A protein surface that mixes nonpolar and polar groups poses a double problem: a partner must cover the hydrocarbon without leaving charges or hydrogen-bonding groups stranded away from water. The site considered here, on a response regulator receiver protein from Desulfovibrionaceae, is such a surface. The structures and binding effects that follow all come from computation, and none has been measured.

Target sequence: MKIMIVEKDLEFREHLALRLESAGLTVSESGNLQEAEKLARKSNSELDCVVLGLSGFGRSSLEFMENISTAVPELKVVLINRHNKIPLSIEAMNLGACAEISVPVDIAALAKTLHRCCSGCADKEH

Starting binder, a 64-residue miniprotein: QKYYEEYGISEKEFARLIRDFLKKNRKKMSPAMKKILENLAKQGPTEENLQIFHELIKKFFLNQ

The two are predicted to dock like this:
Amino acid sequence: MKIMIVEKDLEFREHLALRLESAGLTVSESGNLQEAEKLARKSNSELDCVVLGLSGFGRSSLEFMENISTAVPELKVVLINRHNKIPLSIEAMNLGACAEISVPVDIAALAKTLHRCCSGCADKEH
Amino acid sequence: QKYYEEYGISEKEFARLIRDFLKKNRKKMSPAMKKILENLAKQGPTEENLQIFHELIKKFFLNQ
Repeated sequence: MKIMIVEKDLEFREHLALRLESAGLTVSESGNLQEAEKLARKSNSELDCVVLGLSGFGRSSLEFMENISTAVPELKVVLINRHNKIPLSIEAMNLGACAEISVPVDIAALAKTLHRCCSGCADKEH
Repeated sequence: QKYYEEYGISEKEFARLIRDFLKKNRKKMSPAMKKILENLAKQGPTEENLQIFHELIKKFFLNQ
């Protein structure tokens, strides 16, 4: 499974990437929404998921989600809401975010959520 | 608007978010959850109501 972490805070992003890599995921990083969109649009990106940090980008994250859903509709988005920006999270969920992870991040829970949201035709077990 | 500045959302926008969520997910939503959300919209975007709506949405999508 290949994911991209899109998060403005460098220290948080780097530590999260290392922890997810240690959990067996293939991880790339971006601190910039325009760069992240360009990378996600590449035909050979092979991304299964984006982990999007809402707090640092604010409402620009909603435009990013709309653009990705149009250009790369198969790419799933999981949210991290570090500063509990509730209205922003609600709007992002209405735009099609698959889930939201709270801080402090539980890597096992995040990895489980990523596998559930982003494993191709994976459905909730009956 | 006072609620927007204090909690980051206006009363009008809070009602819109609830209405959009209800419309988009009507087929998968229980009558009990629908009633709770409709009551939240009437009550407005208090800190407690924002937290309730947030937890309901997270739980709703967890069950997808």

On the target, a helical stretch presents nonpolar I86, P87, I90 and M93 among polar S89, E91 and N94, with a loop carrying A97, C98 and E100 alongside. The binder approaches with its first and third helices. Each design is compared with the parent sequence, meaning the best one so far, and substitution positions always refer to the binder.

## Design 1: positions 58 and 64

When K to Y at position 58 and Q to M at position 64 are introduced into the parent sequence, predicted binding is weakened. Binder K58, in the third helix, lies against target E100, while terminal Q64 has no steady partner. The variant cannot be placed reliably on the target. Removing a positive charge beside a carboxylate is a plausible cause, though the two substitutions are not separated.

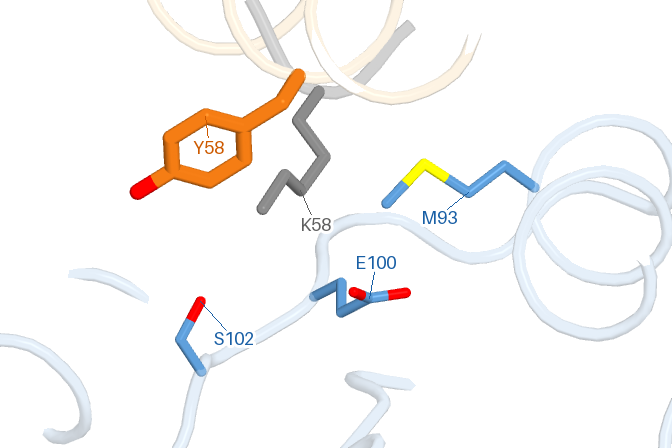
K to Y at position 58 near target M93, E100 and S102, with the old side chain gray, the new one orange and target residues blue. Dashes in these pictures mark polar contacts in a single prediction; some don't hold up in repeat predictions, and the text doesn't count them.

## Design 2: positions 21, 53, 61 and 63

With F to A at position 21, F to R at positions 53 and 61, and N to F at position 63, predicted binding declines. In the parent, F53 covers target I90, F61 covers target M93, and F21 grazes target N94; N63 has no lasting contact. No dependable complex emerges. Three aromatic rings disappear together, so the loss cannot be assigned to any one.

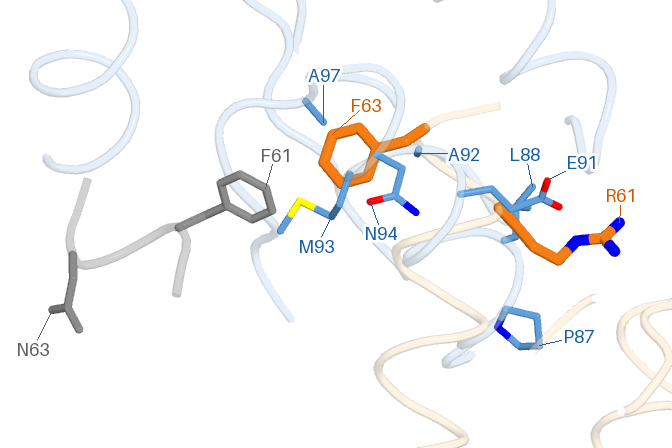
F to R at position 61 and N to F at position 63, overlaid on the parent's pose near target E91, M93, N94 and A97.

## Design 3: positions 17, 21, 57 and 64

According to the prediction, a variant with L to P at position 17, F to V at 21, I to L at 57 and Q to N at 64 binds worse than the parent. Binder L17 rests on target I90 and E91, and binder I57 on target I90 and M93. The variant's position is uncertain. Proline lacks a backbone NH and may distort the first helix, although the other substitutions could contribute.

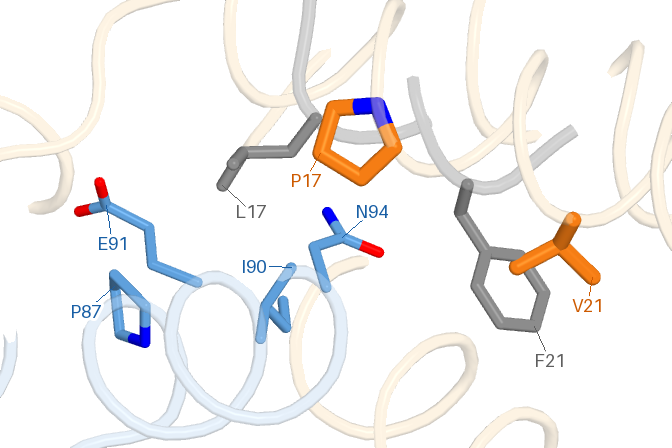
L to P at position 17 and F to V at position 21, with target P87, I90, E91 and N94.

## Design 4: positions 8, 53, 63 and 64

The combination of G to A at position 8, F to W at 53, N to M at 63 and Q to R at 64 likely makes a looser binder. Of the original residues, only F53 touches the target steadily, at I90. The larger indole might not fit there, or the binder's loop might need glycine's flexibility; without a trustworthy pose, both remain conjecture.

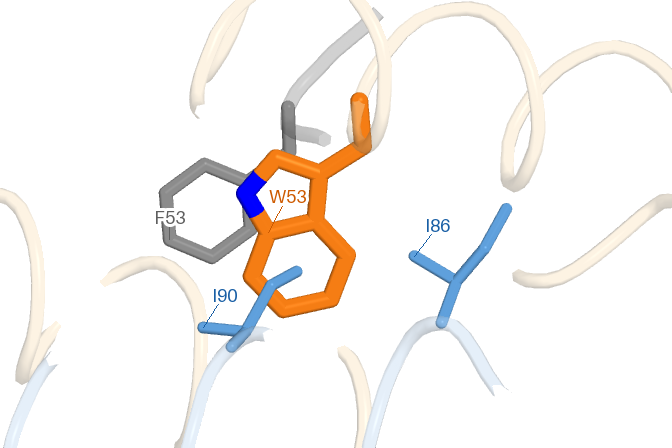
F to W at position 53 beside target I86 and I90.

## Design 5: positions 62 and 63

When L to Y at position 62 and N to S at position 63 are introduced, computed binding is essentially unchanged. Tyrosine only brushes target R116, as leucine does, and serine, like asparagine, finds no regular partner. Binder H54 gains some packing against target S89, with no evident benefit. This end of the third helix appears peripheral, and the parent is retained.

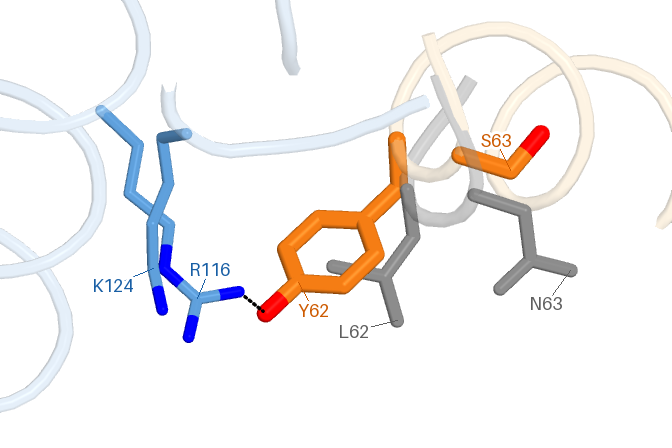
L to Y at position 62 and N to S at position 63, with target R116 and K124.

## Design 6: positions 9, 16, 50 and 57

With I to L at position 9, R to W at 16, L to V at 50 and I to K at 57, predicted binding falls sharply. In the parent, I9 meets target P87, R16 forms a salt bridge with target E91, and L50 meets target I86. The variant has no well-defined pose. Lysine would bring a charge against nonpolar target I90 and M93, a likely penalty, but all four substitutions disturb existing contacts.

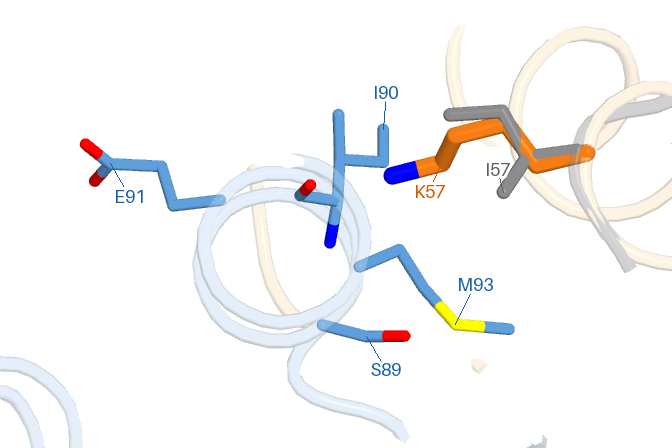
I to K at position 57, superimposed on the parent's pose near target S89, I90, E91 and M93.

## Design 7: positions 16, 21, 53 and 57

The variant with R to K at position 16, F to L at 21, F to Y at 53 and I to F at 57 is predicted to bind worse than the parent. Each substitution looks conservative, yet the binding arrangement becomes uncertain. Binder positions 53 and 57 both adjoin target I90, and enlarging them together may crowd it. Preserving chemical class does not guarantee preserving fit.

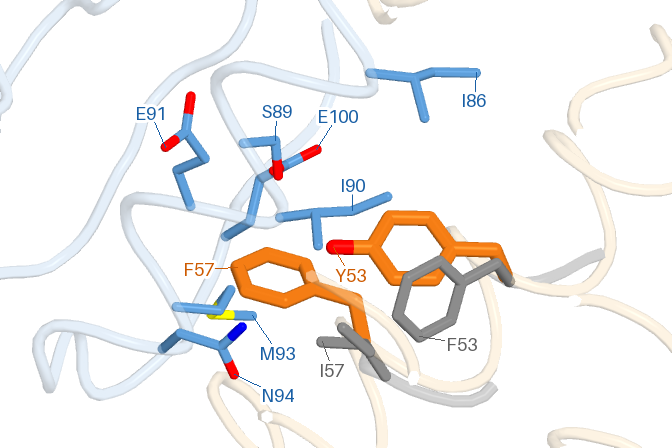
I to F at position 57 and F to Y at position 53, laid over the parent's pose near target I86, I90, M93 and N94.

## Design 8: position 57

Substituting I to E at position 57 likely loosens binding relative to the parent. The hydrocarbon that covers target I90 and M93 gives way to a carboxylate, and the model no longer settles on a complex. Here the responsible position is unambiguous. The probable reason is that glutamate must shed water against side chains that offer no compensating charge or good hydrogen-bond donor.

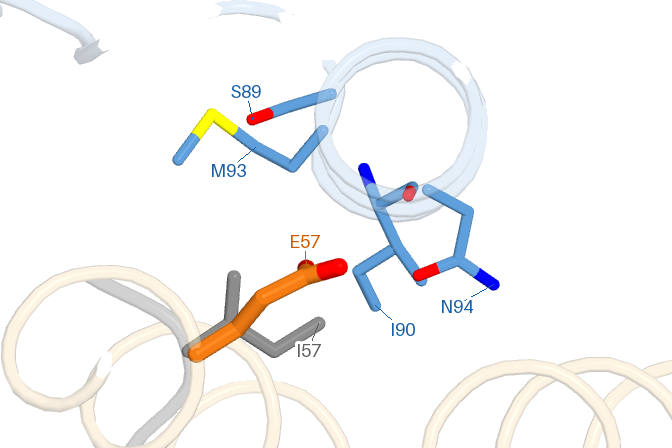
I to E at position 57 among target S89, I90, M93 and N94.

## Design 9: positions 7, 16, 21 and 50

When Y to F at position 7, R to Q at 16, F to Y at 21 and L to R at 50 enter the parent, predicted binding is greatly weakened. Binder Y7 only skims target P87. Glutamine cannot keep the salt bridge to target E91, and arginine puts a charge where leucine meets target I86. With the new contacts unresolved, the share of each substitution is unknown.

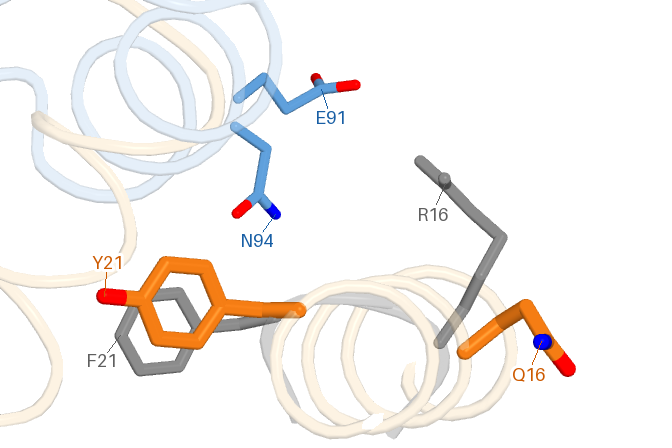
F to Y at position 21 and R to Q at position 16, overlaid on the parent's pose beside target E91 and N94.

## Design 10: position 17

With L to Y at position 17 alone, modelled binding declines. Leucine sits against target I90 and E91, whereas the tyrosine variant adopts no reliable orientation. A long, rigid ring ending in a hydroxyl is presumably a poor match for the space that a compact aliphatic side chain fills.

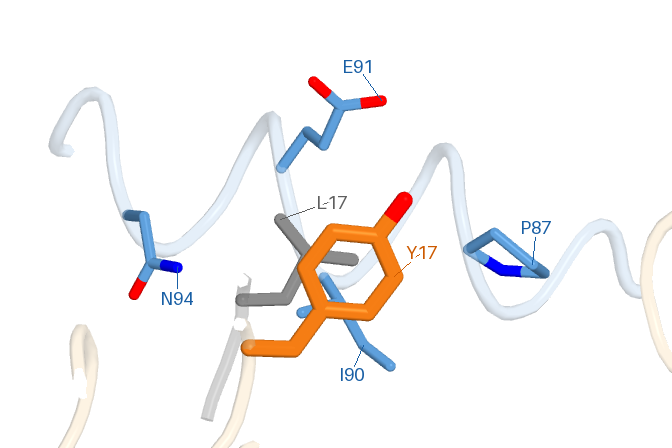
L to Y at position 17 facing target P87, I90, E91 and N94.

## Design 11: positions 9, 54, 57 and 62

According to the prediction, I to W at position 9, H to E at 54, I to Q at 57 and L to Y at 62 give a variant that binds far worse than the parent. Binder H54 leans on target I86 and hydrogen bonds to target S89 and E100. Glutamate there could repel E100, while glutamine at 57 makes a nonpolar contact polar. No credible complex is available to distinguish these effects from the others.

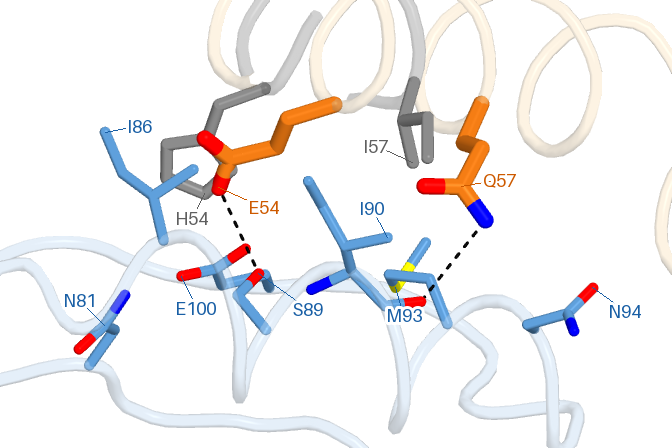
H to E at position 54 and I to Q at position 57, with target I86, S89, I90, M93 and E100.

## Design 12: position 54

The substitution H to N at position 54 likely makes a looser binder than the parent. Asparagine can also donate and accept hydrogen bonds, but this variant cannot be positioned with confidence. Histidine's ring probably supplies both the reach to link target S89 and E100 and a flat face for target I86, a combination that neither asparagine nor glutamate offers.

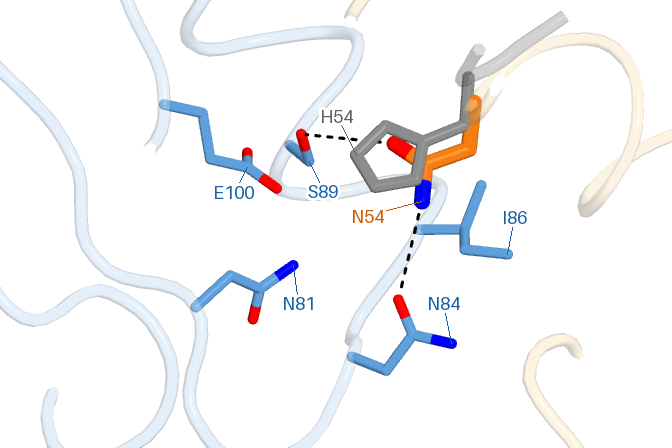
H to N at position 54 near target N81, I86, S89 and E100.

## Design 13: position 61

When F to K at position 61 is introduced into the parent sequence, predicted binding is improved. Phenylalanine simply lies on target M93. Lysine keeps that contact, adds one with target C98, and hydrogen bonds to the backbone of target M93 and A97. Its methylene chain seems to provide nonpolar cover while its ammonium group reaches carbonyl oxygens where the target helix ends. Arginine at this position in design 2 came with other substitutions, so it is no clean comparison. This design becomes the parent.

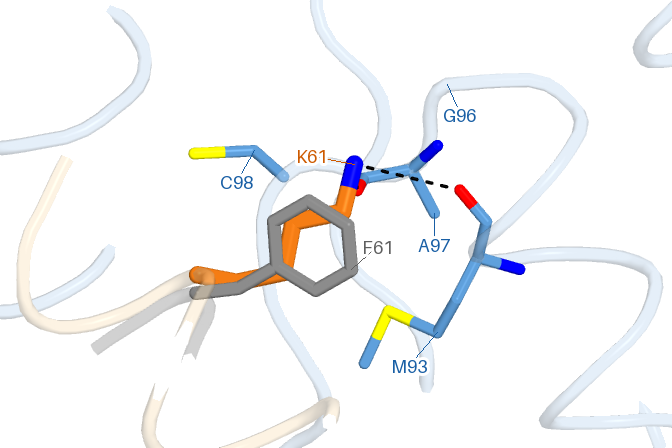
F to K at position 61 with target M93, G96, A97 and C98.

## Design 14: positions 61 and 62

With K to S at position 61 and L to W at position 62, predicted binding declines. Serine loses the backbone hydrogen bonds and makes only glancing contact with target M93, A97 and C98. Tryptophan gains packing against target T113 and R116. The likeliest reading is that serine is too short, and that added surface at the rim does not make up for it.

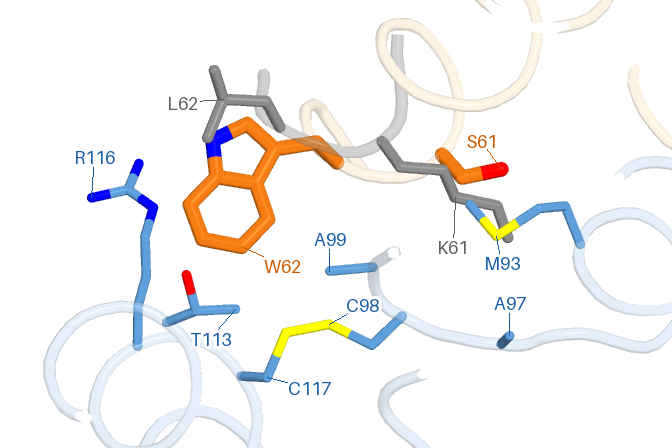
K to S at position 61 and L to W at position 62, with target M93, A97, C98, T113 and R116.

## Design 15: positions 21, 61, 62 and 64

The variant with F to D at position 21, K to S at 61, L to A at 62 and Q to L at 64 is computed to bind much worse than the parent. Binder L62 and Q64 only graze target R116 and H126, respectively. Serine again removes the lysine, but this time the whole pose becomes doubtful. Aspartate in place of the ring near target N94 may account for the extra loss, though it is not tested alone.

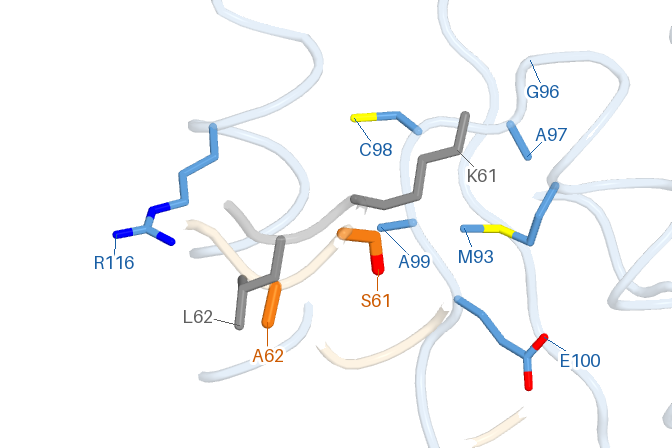
K to S at position 61 and L to A at position 62, near target M93, A97, C98 and R116.

## Design 16: positions 20 and 57

Together, D to I at position 20 and I to M at position 57 likely make a tighter binder. Isoleucine settles against target N94, which aspartate hardly reaches, and methionine keeps the contacts with target I90 and M93. Elsewhere, binder Q51 meets target I86 and binder K58 meets target M93. The salt bridge from binder R16 to target E91 is lost, and binder E13 comes close to that like charge. Better packing apparently outweighs these costs, though neither substitution can be credited separately. Both are carried forward.

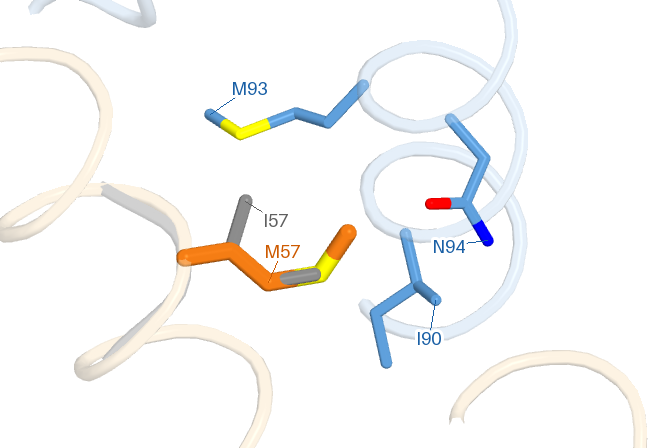
I to M at position 57 against target I90, M93 and N94.

## Design 17: position 21

When F to E at position 21 is introduced into this new parent, predicted binding is severely weakened and no clear pose remains. The ring's marginal contact with target N94 does not explain so large an effect. F21 may instead support the binder's own helical packing, which would be consistent with the losses in every earlier design that replaces it.

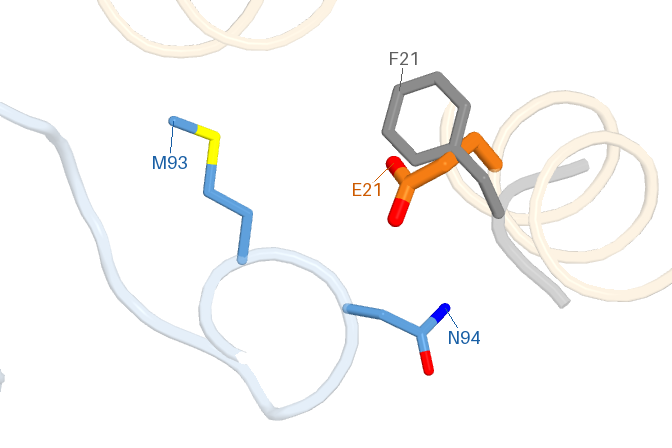
F to E at position 21 beside target M93 and N94.

## Design 18: position 53

With F to Y at position 53, predicted binding drops steeply. Only a hydroxyl is added to the ring covering target I90, yet the complex is no longer modelled reliably. The ring probably occupies a snug, nonpolar space with no room or partner for that group. Arginine and tryptophan, tried earlier in combinations, would also suit such a space poorly.

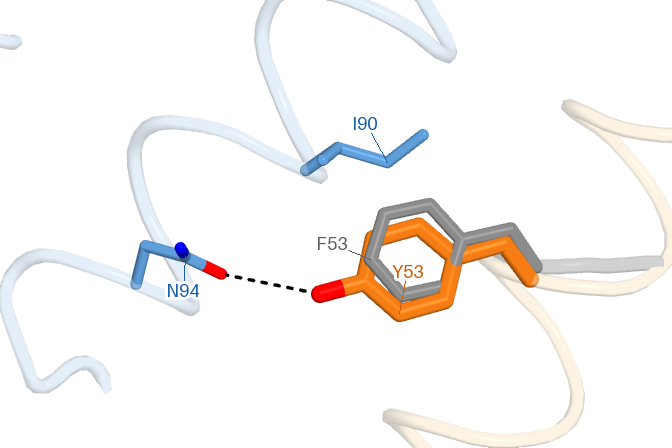
F to Y at position 53 next to target I90 and N94.

## Design 19: positions 1, 5, 43 and 62

According to the prediction, the variant with Q to S at position 1, E to I at 5, Q to K at 43 and L to A at 62 binds better than the parent. The first three positions have no steady target contact before or after, and alanine, like leucine, just skirts target R116. Binder K61 gains packing against target A97, but the contacts do not show which substitution helps, or why. All four are kept.

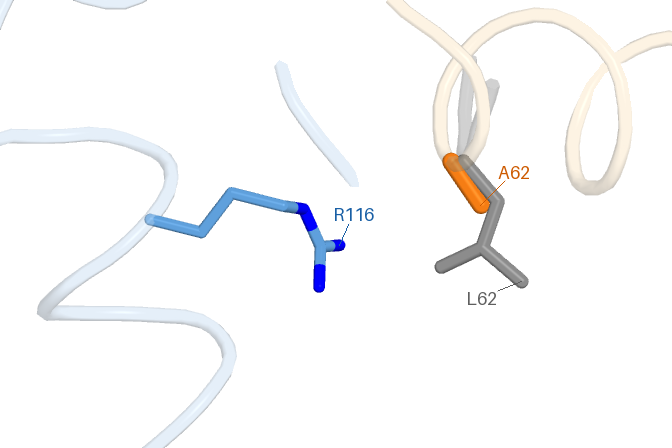
L to A at position 62 near target R116.

## What the target asks of a binder

Design 19, which inherits the substitutions of designs 13 and 16, is the best overall. It has a confidently modelled interface and is predicted to bind far better than the starting binder.

Final sequence: SKYYIEYGISEKEFARLIRIFLKKNRKKMSPAMKKILENLAKKGPTEENLQIFHELMKKFKANQ

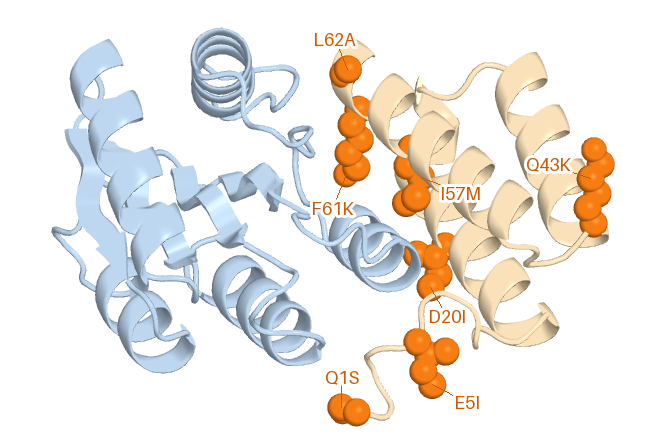
The final complex, with the target pale blue, the binder pale orange and side chains that differ from the start shown as orange spheres.

The predictions favor closely fitted nonpolar cover for target I90 and M93: leucine at binder position 17, phenylalanine at 53, and an aliphatic or thioether side chain at 57. Methionine there, paired with isoleucine at 20 against target N94, is the preferred combination. They also favor keeping binder F21, despite its slight contact.

Around this center, the favored polar groups are those with the right reach. Binder H54 links target S89 and E100, binder K58 lies along target M93 and E100, and binder K24 hydrogen bonds to the backbone of target N94. Lysine at binder position 61 combines packing with hydrogen bonds to the backbone of target M93 and A97. The salt bridge to target E91 appears dispensable, and binder positions 62 and 63 seem permissive.

The predictions argue against acidic residues at binder positions 21 and 57, tyrosine at 17 or 53, and shorter side chains at 54 or 61.